Nanobody design against an SHSP domain-containing protein

The nanobody covers a surface made mostly of loops on an SHSP domain-containing protein from flowering plants (Mesangiospermae). The patch offers aromatic and aliphatic side chains, exposed backbone and some polar groups. All structures and binding effects described here come from computation, not experiment.

Target sequence: FREDSMVIDVGEPADWVKINVRQTKECFEIYALVPGLLREEVHVQSDPAGRLVITGDPDQPDNPWGITAFKKVINLPLRIDPHQTSAVVTLHGQLFVRAPFGHPDM

Starting nanobody: EVQLVESGGGLVQPGGSLRLSCAASGYTFSIQIMGWYRQAPGKGREFVAAIFIGGATNYADSVKGRFTISRDNSKNTVYLQMNSLRAEDTAVYYCAANLAGRGYDPYWGQGTQVTVSS

Residues are numbered sequentially along each chain, not by an antibody scheme. At the start, CDR1 reaches the target's Pro35, Trp65, Ile67 and His92, CDR2 its Trp16, Leu33 and Pro35, and CDR3 its Glu41 and the loop from Gln60 to Ile67. Each trial is compared with the parent sequence, the best design so far. Mutated residues belong to the nanobody, and the residues they touch to the target.

Trial 1. F29S replaces a CDR1 phenylalanine that rests against the target's His92 and hydrogen-bonds to it through its own backbone. Predicted binding is essentially unchanged, and the parent sequence stays. Ser29 only grazes His92, which suggests that the ring contributes little.

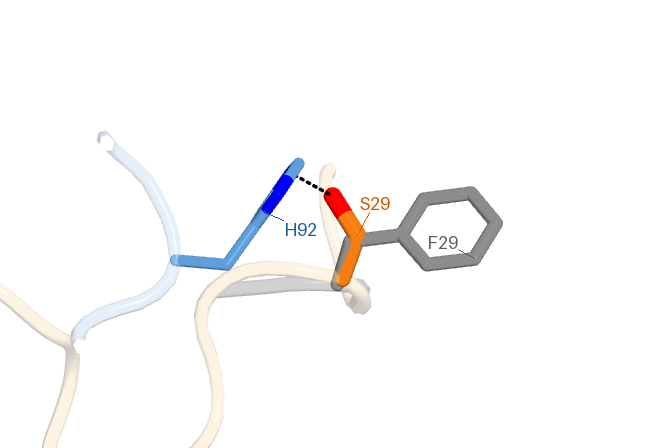
F29S beside the target's His92, with the old side chain gray, the new one orange and target residues blue. Only one of the repeated predictions is pictured each time, with dashes for its possible hydrogen bonds; the text counts only contacts that most of the models share.

Trial 2. F52D+N98V changes Phe52 in CDR2, which lies against Trp16 and Pro35, and Asn98 in CDR3, which touches Trp65. Predicted binding is greatly reduced, and no reliable binding mode emerges. A carboxylate probably suits those nonpolar rings poorly, although Val98 may share the blame.

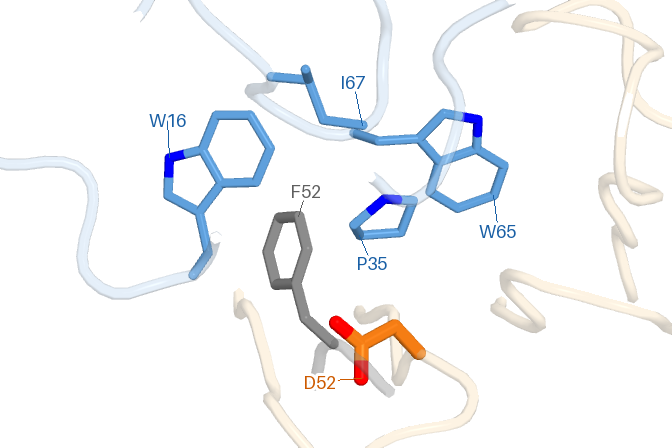
F52D with the target's Trp16, Pro35, Trp65 and Ile67.

Trial 3. F29M+Q32G alters both CDR1 contacts with His92; Gln32 bonds to its backbone and also leans on Pro35. The pair is predicted to be strongly deleterious, leaving the complex uncertain. Since position 29 tolerates serine, suspicion falls on Gly32, which removes a side chain and may loosen the loop.

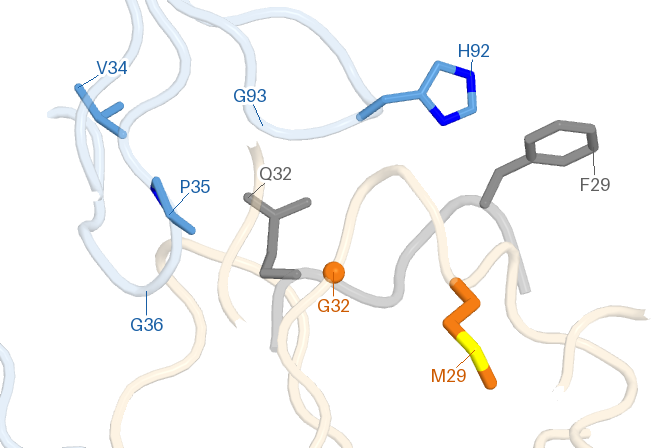
F29M+Q32G laid onto the parent's pose, near the target's Pro35, Gly36 and His92.

Trial 4. F52Y+I53N changes neighbors in CDR2: Phe52, against Trp16 and Pro35, and Ile53, against Leu33 and Pro35. Predicted binding is improved, and this becomes the parent sequence. Tyr52 keeps the ring's contacts and adds a hydrogen bond to the Trp65 backbone, while Asn53 retains only Leu33. In the nanobody's CDR1, Ile33 trades Ile67 for Pro35, and Gln32 loses its bond to His92. The added hydroxyl is a plausible source of the gain, but neither mutation is tested alone.

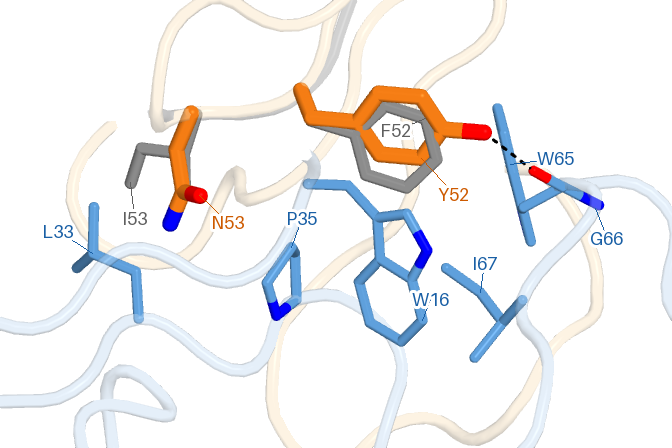
F52Y+I53N with the target's Trp16, Leu33, Pro35 and Trp65.

Trial 5. Y27R replaces a CDR1 tyrosine that only brushes His92. The mutation is predicted to be beneficial and is carried forward. Arg27 makes no lasting contact with the target, though the nanobody's framework Tyr37 now packs against Pro64. The contacts do not clearly explain the gain.

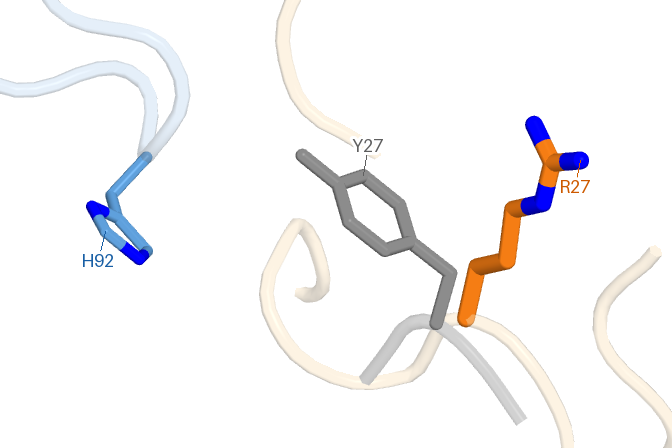
Y27R near the target's His92.

Trial 6. F29S+S30Y+N98H+Y104W spans CDR1 and CDR3. Phe29 rests on His92, Ser30 grazes Leu91, and Asn98 touches Trp65. Tyr104 contacts Leu37, Glu41, Gln60 and Asn63, with hydrogen bonds to Glu41, Asp59 and Trp65. Predicted binding is improved, and all four mutations enter the parent sequence.
Ser29 bonds to His92 through its backbone, Tyr30 covers Leu91 and His92, and His98 meets Gly36 and Trp65. Trp104 gives up Glu41 but spreads across Gly36, Gln60, Asn63, Pro64, Trp65 and Ile67, and bonds to Asp59. The nanobody's Ala50 and Ala100 also reach Trp65 and His92, respectively, while its Tyr37 stops packing on Pro64. Broader ring packing may explain the gain, but this trial cannot divide the credit.

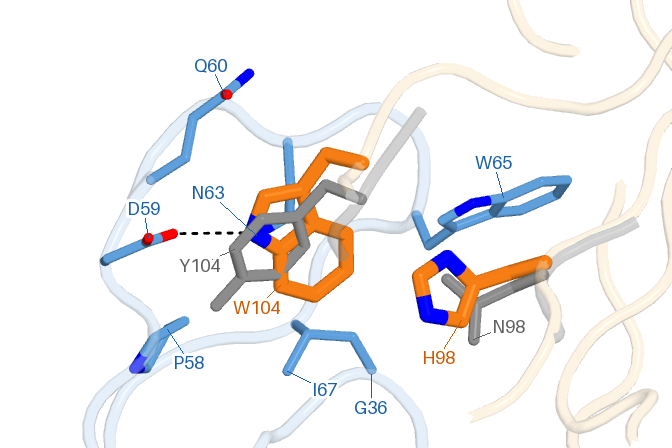
Y104W and N98H with the target's Gly36, Asp59, Gln60, Asn63, Trp65 and Ile67.

Trial 7. I33V+P106A shortens Ile33 in CDR1, now touching Pro35, Trp65 and Ile67, and replaces Pro106 in CDR3, which lies on Pro64 and Trp65. The result is a large reduction in predicted binding. Val33 reaches only Trp65, Ala106 hardly does, and the nanobody's His98 and Ala100 lose Gly36 and His92, respectively. The smaller side chains probably leave the space around Trp65 underfilled.

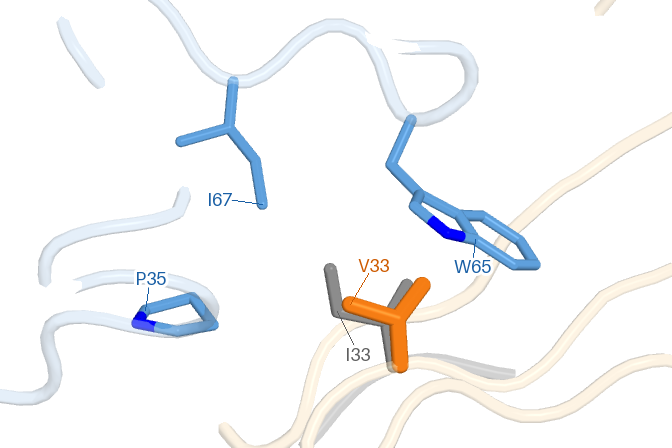
I33V with the target's Pro35, Trp65 and Ile67.

Trial 8. A56G+A96S changes Ala56 in CDR2, now against Asp15, and Ala96 in CDR3, against Trp65. Together they are predicted to be strongly deleterious. Gly56 merely brushes Lys18, while Ser96 still meets Trp65. The nanobody's Gln32 and Asn53 leave Pro35 and Leu33 for backbone partners at Leu91 and His92, and its Tyr30 loses His92. The new hydrogen bonds apparently do not compensate for the lost packing.

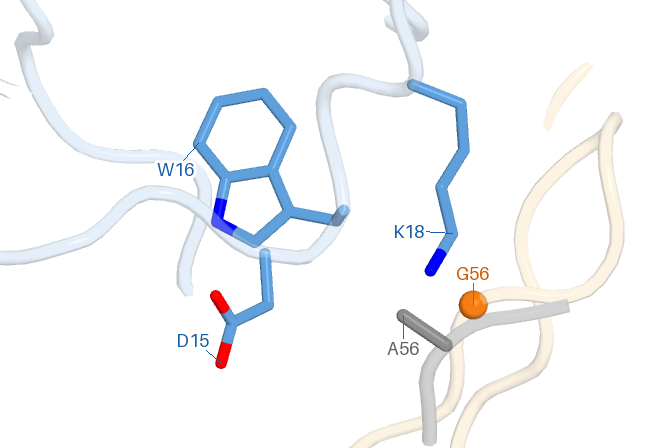
A56G with the target's Asp15, Trp16 and Lys18.

Trial 9. G35R+A56G+A97L+W104R changes Gly35 and Ala97, both at the fringe of Trp65, along with Ala56 on Asp15 and Trp104 on the Asp59–Ile67 loop. Predicted binding is sharply reduced, with no dependable placement of the nanobody. Crowding near Trp65 and loss of the indole at 104 are both plausible causes.

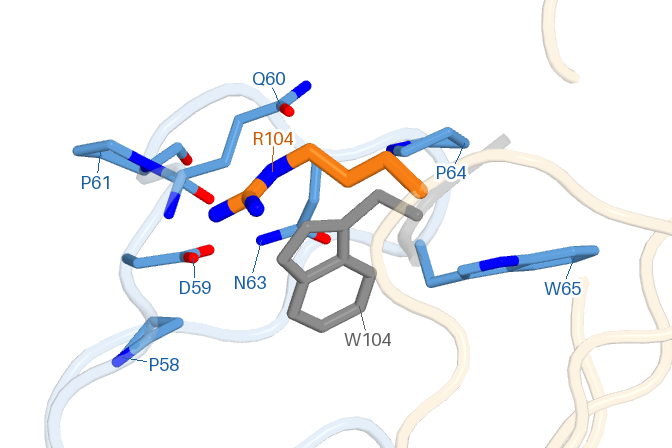
W104R laid onto the parent's pose, with the target's Asp59, Gln60, Asn63, Pro64 and Trp65.

Trial 10. Y52M+W104P replaces Tyr52, which touches Trp16, Pro35 and Ile67 and bonds to Trp65, and the broadly packed Trp104. The combination is predicted to be highly deleterious. Met52 keeps the packing without the hydrogen bond, and Pro104 reaches only Gln60. The nanobody's Ala56 gains Trp16 and its Asn58 bonds to Trp65, but its Pro106 loses Pro64. The shrunken CDR3 footprint probably accounts for much of the loss.

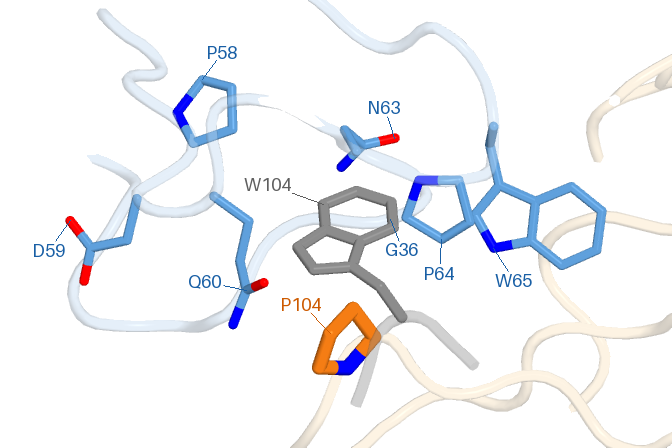
W104P with the target's Gly36, Asp59, Gln60, Asn63, Pro64 and Trp65.

Trial 11. W104Y restores the original tyrosine where tryptophan spans Gly36 and the Asp59–Ile67 loop. Predicted binding is reduced. Tyr104 regains its bond to Glu41 but packs only against Gln60 and Asn63. This single mutation shows that tryptophan is preferred here, probably because its larger ring covers more of the loop.

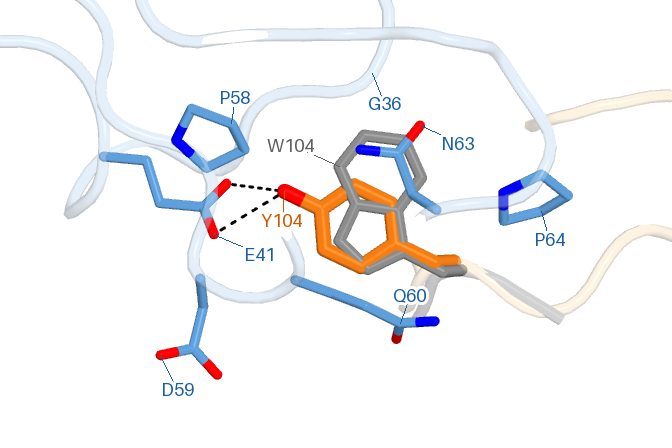
W104Y with the target's Gly36, Glu41, Asp59, Gln60, Asn63 and Pro64.

Trial 12. M34R+Y52M+N53D+G54S alters Met34, barely in reach of Trp65, and a run of CDR2: Tyr52 on Trp16 and Pro35, Asn53 on Leu33, and Gly54 near Lys18 and Leu33. Predicted binding is greatly reduced, and the complex cannot be modelled with confidence. Position 34 usually points into a nanobody's core, so arginine may disturb the fold, while Asp53 brings charge to a nonpolar contact.

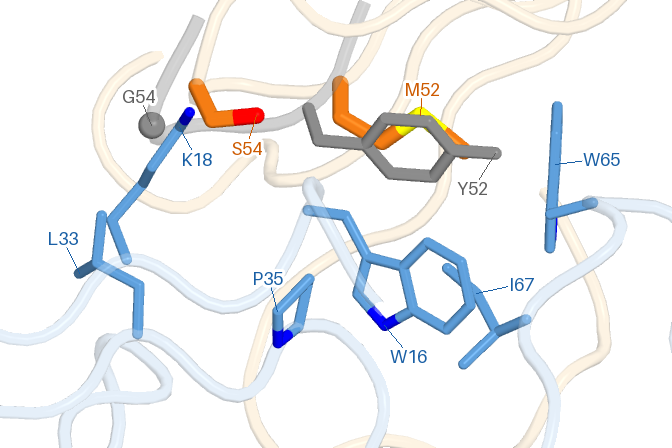
Y52M and G54S with the target's Trp16, Lys18, Leu33 and Pro35.

Trial 13. G35R+Y52V changes Gly35, at the edge of Trp65, and Tyr52, which bonds to that residue's backbone. The effect is predicted to be severely deleterious, and the pose is unresolved. Arginine may not fit in glycine's space, and valine offers neither ring nor hydroxyl.

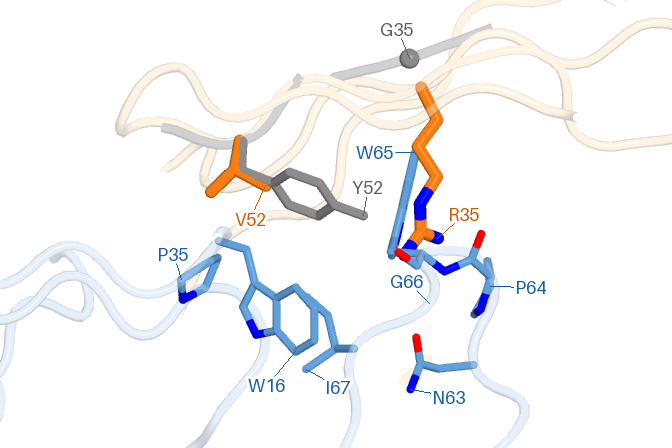
G35R+Y52V laid onto the parent's pose, with the target's Trp16, Pro35, Pro64 and Trp65.

Trial 14. I33V+H98D changes two residues flanking Trp65: Ile33 also touches Pro35 and Ile67, and His98 touches Gly36. Predicted binding is much reduced, without a trustworthy pose. Thinner packing and a carboxylate beside the target's indole could each contribute.

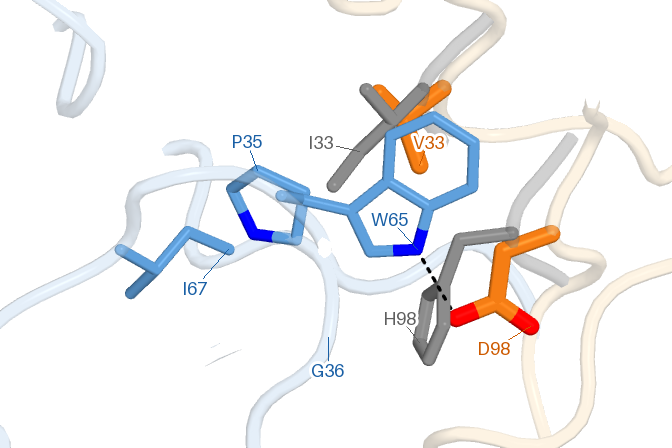
I33V+H98D with the target's Pro35, Gly36, Trp65 and Ile67.

Trial 15. Y30R+Y52Q replaces the tyrosine on Leu91 and His92 and the one on Trp16, Pro35 and Ile67. This is predicted to be strongly deleterious, and no convincing complex forms. Flexible polar side chains are probably poor substitutes for flat rings at these sites.

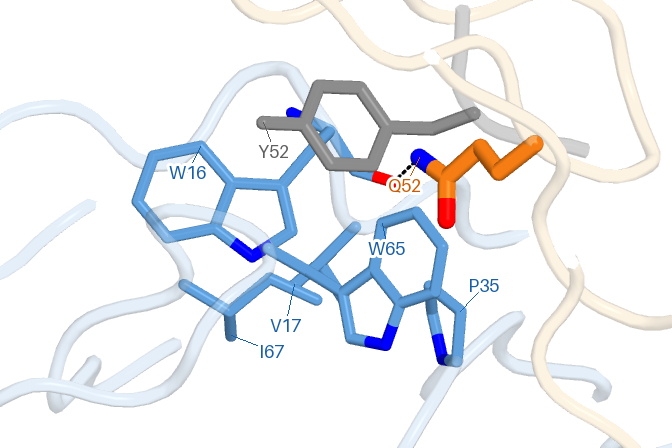
Y52Q with the target's Trp16, Pro35, Trp65 and Ile67.

Trial 16. Y30S+N53I+G54A+W104Y reverts Tyr30 (on Leu91 and His92), Asn53 (on Leu33) and Trp104 (on the Asp59–Ile67 loop), and enlarges Gly54 near Lys18. Predicted binding is reduced by a wide margin. Ile53 adds Pro35 and Ala54 meets Lys18, but Ser30 scarcely reaches its partners and Tyr104 misses Gly36, Trp65 and Ile67. The nanobody's Ile33 also loses Pro35. The drop exceeds that of W104Y alone, suggesting a further cost among the other mutations.

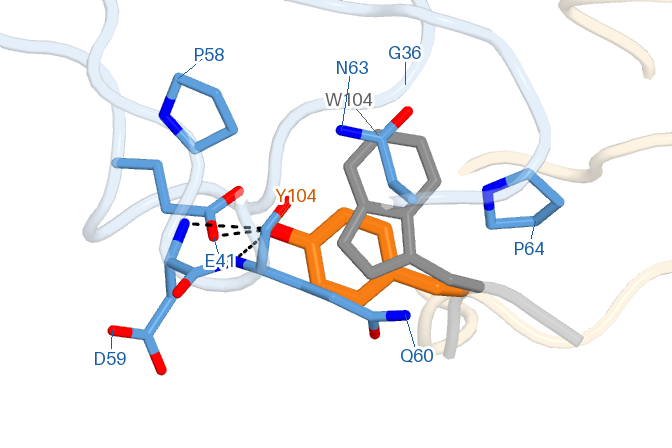
W104Y with the target's Gly36, Glu41, Asp59, Gln60, Asn63 and Pro64.

Trial 17. S29I+G35F+N58D+W104R changes Ser29, bonded to His92, Gly35 and Asn58, both marginal neighbors of Trp65, and the loop-covering Trp104. Predicted binding is heavily reduced, and the nanobody's position is uncertain. As in trial 9, bulk at 35 accompanies arginine at 104, so their effects cannot be separated.

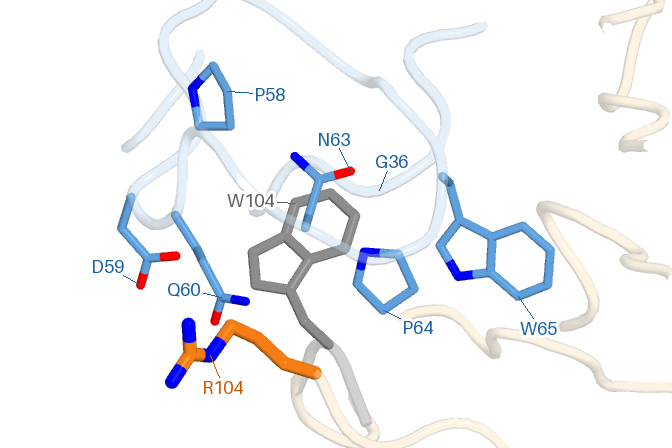
W104R laid onto the parent's pose, with the target's Gly36, Asp59, Gln60, Asn63 and Trp65.

Trial 18. Y52I+A100G replaces Tyr52, on Trp16, Pro35 and Ile67, and Ala100 in CDR3, on His92. The pair is predicted to be deleterious. Ile52 keeps Trp16 and Pro35 but loses Ile67 and the bond to Trp65, while Gly100 only skims Leu91. The nanobody's Gln32 moves from Pro35 to Leu91, His92 and Gly93, and its Asn53 leaves Leu33. A nonpolar side chain seems to replace only part of what tyrosine supplies.

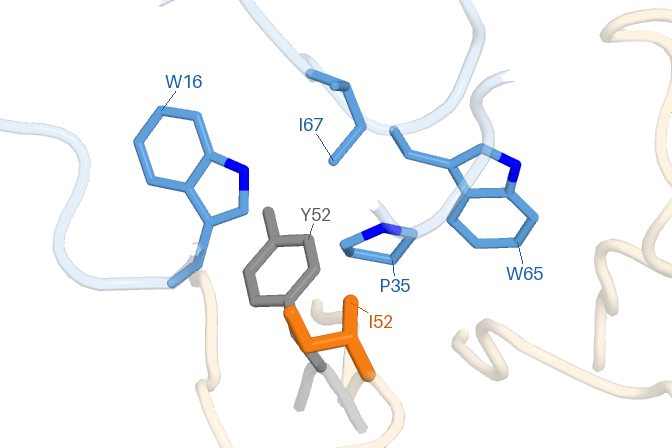
Y52I with the target's Trp16, Pro35, Trp65 and Ile67.

Trial 19. Y52N changes only the tyrosine that links Trp16, Pro35, Ile67 and the Trp65 backbone. Predicted binding is greatly reduced. Asn52 still touches Trp16 and Pro35 and bonds to the Trp16 backbone, but no longer reaches Trp65 or Ile67. The nanobody's Ile33 and Ala56 gain Trp16, while its Asn53 loses Leu33. Tyrosine's size and reach appear to matter more than simply having a hydrogen bond.

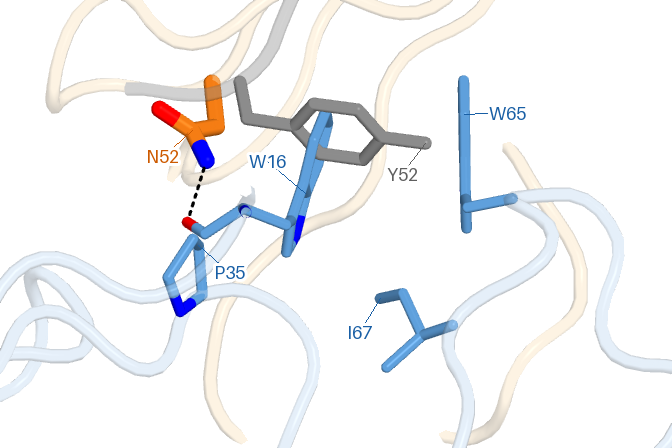
Y52N with the target's Trp16, Pro35, Trp65 and Ile67.

The best design is the parent sequence from trial 6, carrying Y27R+F29S+S30Y+F52Y+I53N+N98H+Y104W. Its predicted binding is greatly improved over the start, and its interface is modelled with confidence.

Final nanobody: EVQLVESGGGLVQPGGSLRLSCAASGRTSYIQIMGWYRQAPGKGREFVAAIYNGGATNYADSVKGRFTISRDNSKNTVYLQMNSLRAEDTAVYYCAAHLAGRGWDPYWGQGTQVTVSS

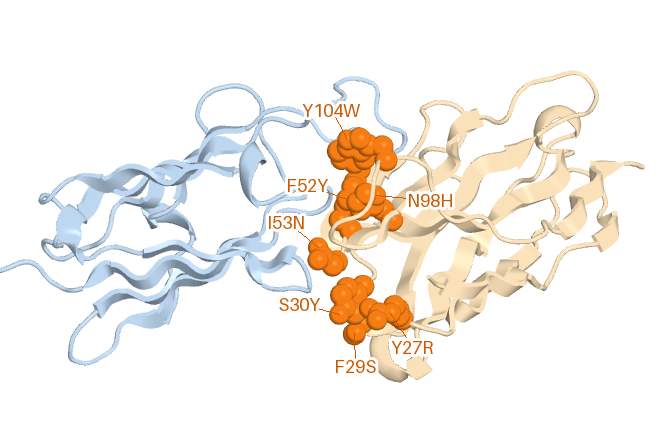
The final complex, with the target pale blue, the nanobody pale orange and side chains that differ from the start as orange spheres.

The predictions favor a binder that surrounds the target's Trp65 and lays rings on the surfaces beside it. Single mutations best support tryptophan at nanobody position 104, covering the Asp59–Ile67 loop, and tyrosine at 52, bridging Trp16, Pro35 and Ile67 while bonding to the Trp65 backbone. Combined mutations give weaker support to the nanobody's Ile33, Ala96, His98 and Pro106 around Trp65, its Gln32 on Pro35, and its Tyr30 on Leu91 and His92. Arginine is favored over tyrosine at peripheral position 27, and serine suffices at 29.

The predictions disfavor shrinking the side chains that pack around Trp65, replacing Gly35 with a bulky residue, and trading packing for new hydrogen bonds. They also caution against aspartate or arginine within the interface: every such variant loses a reliable pose, though each carries other mutations too.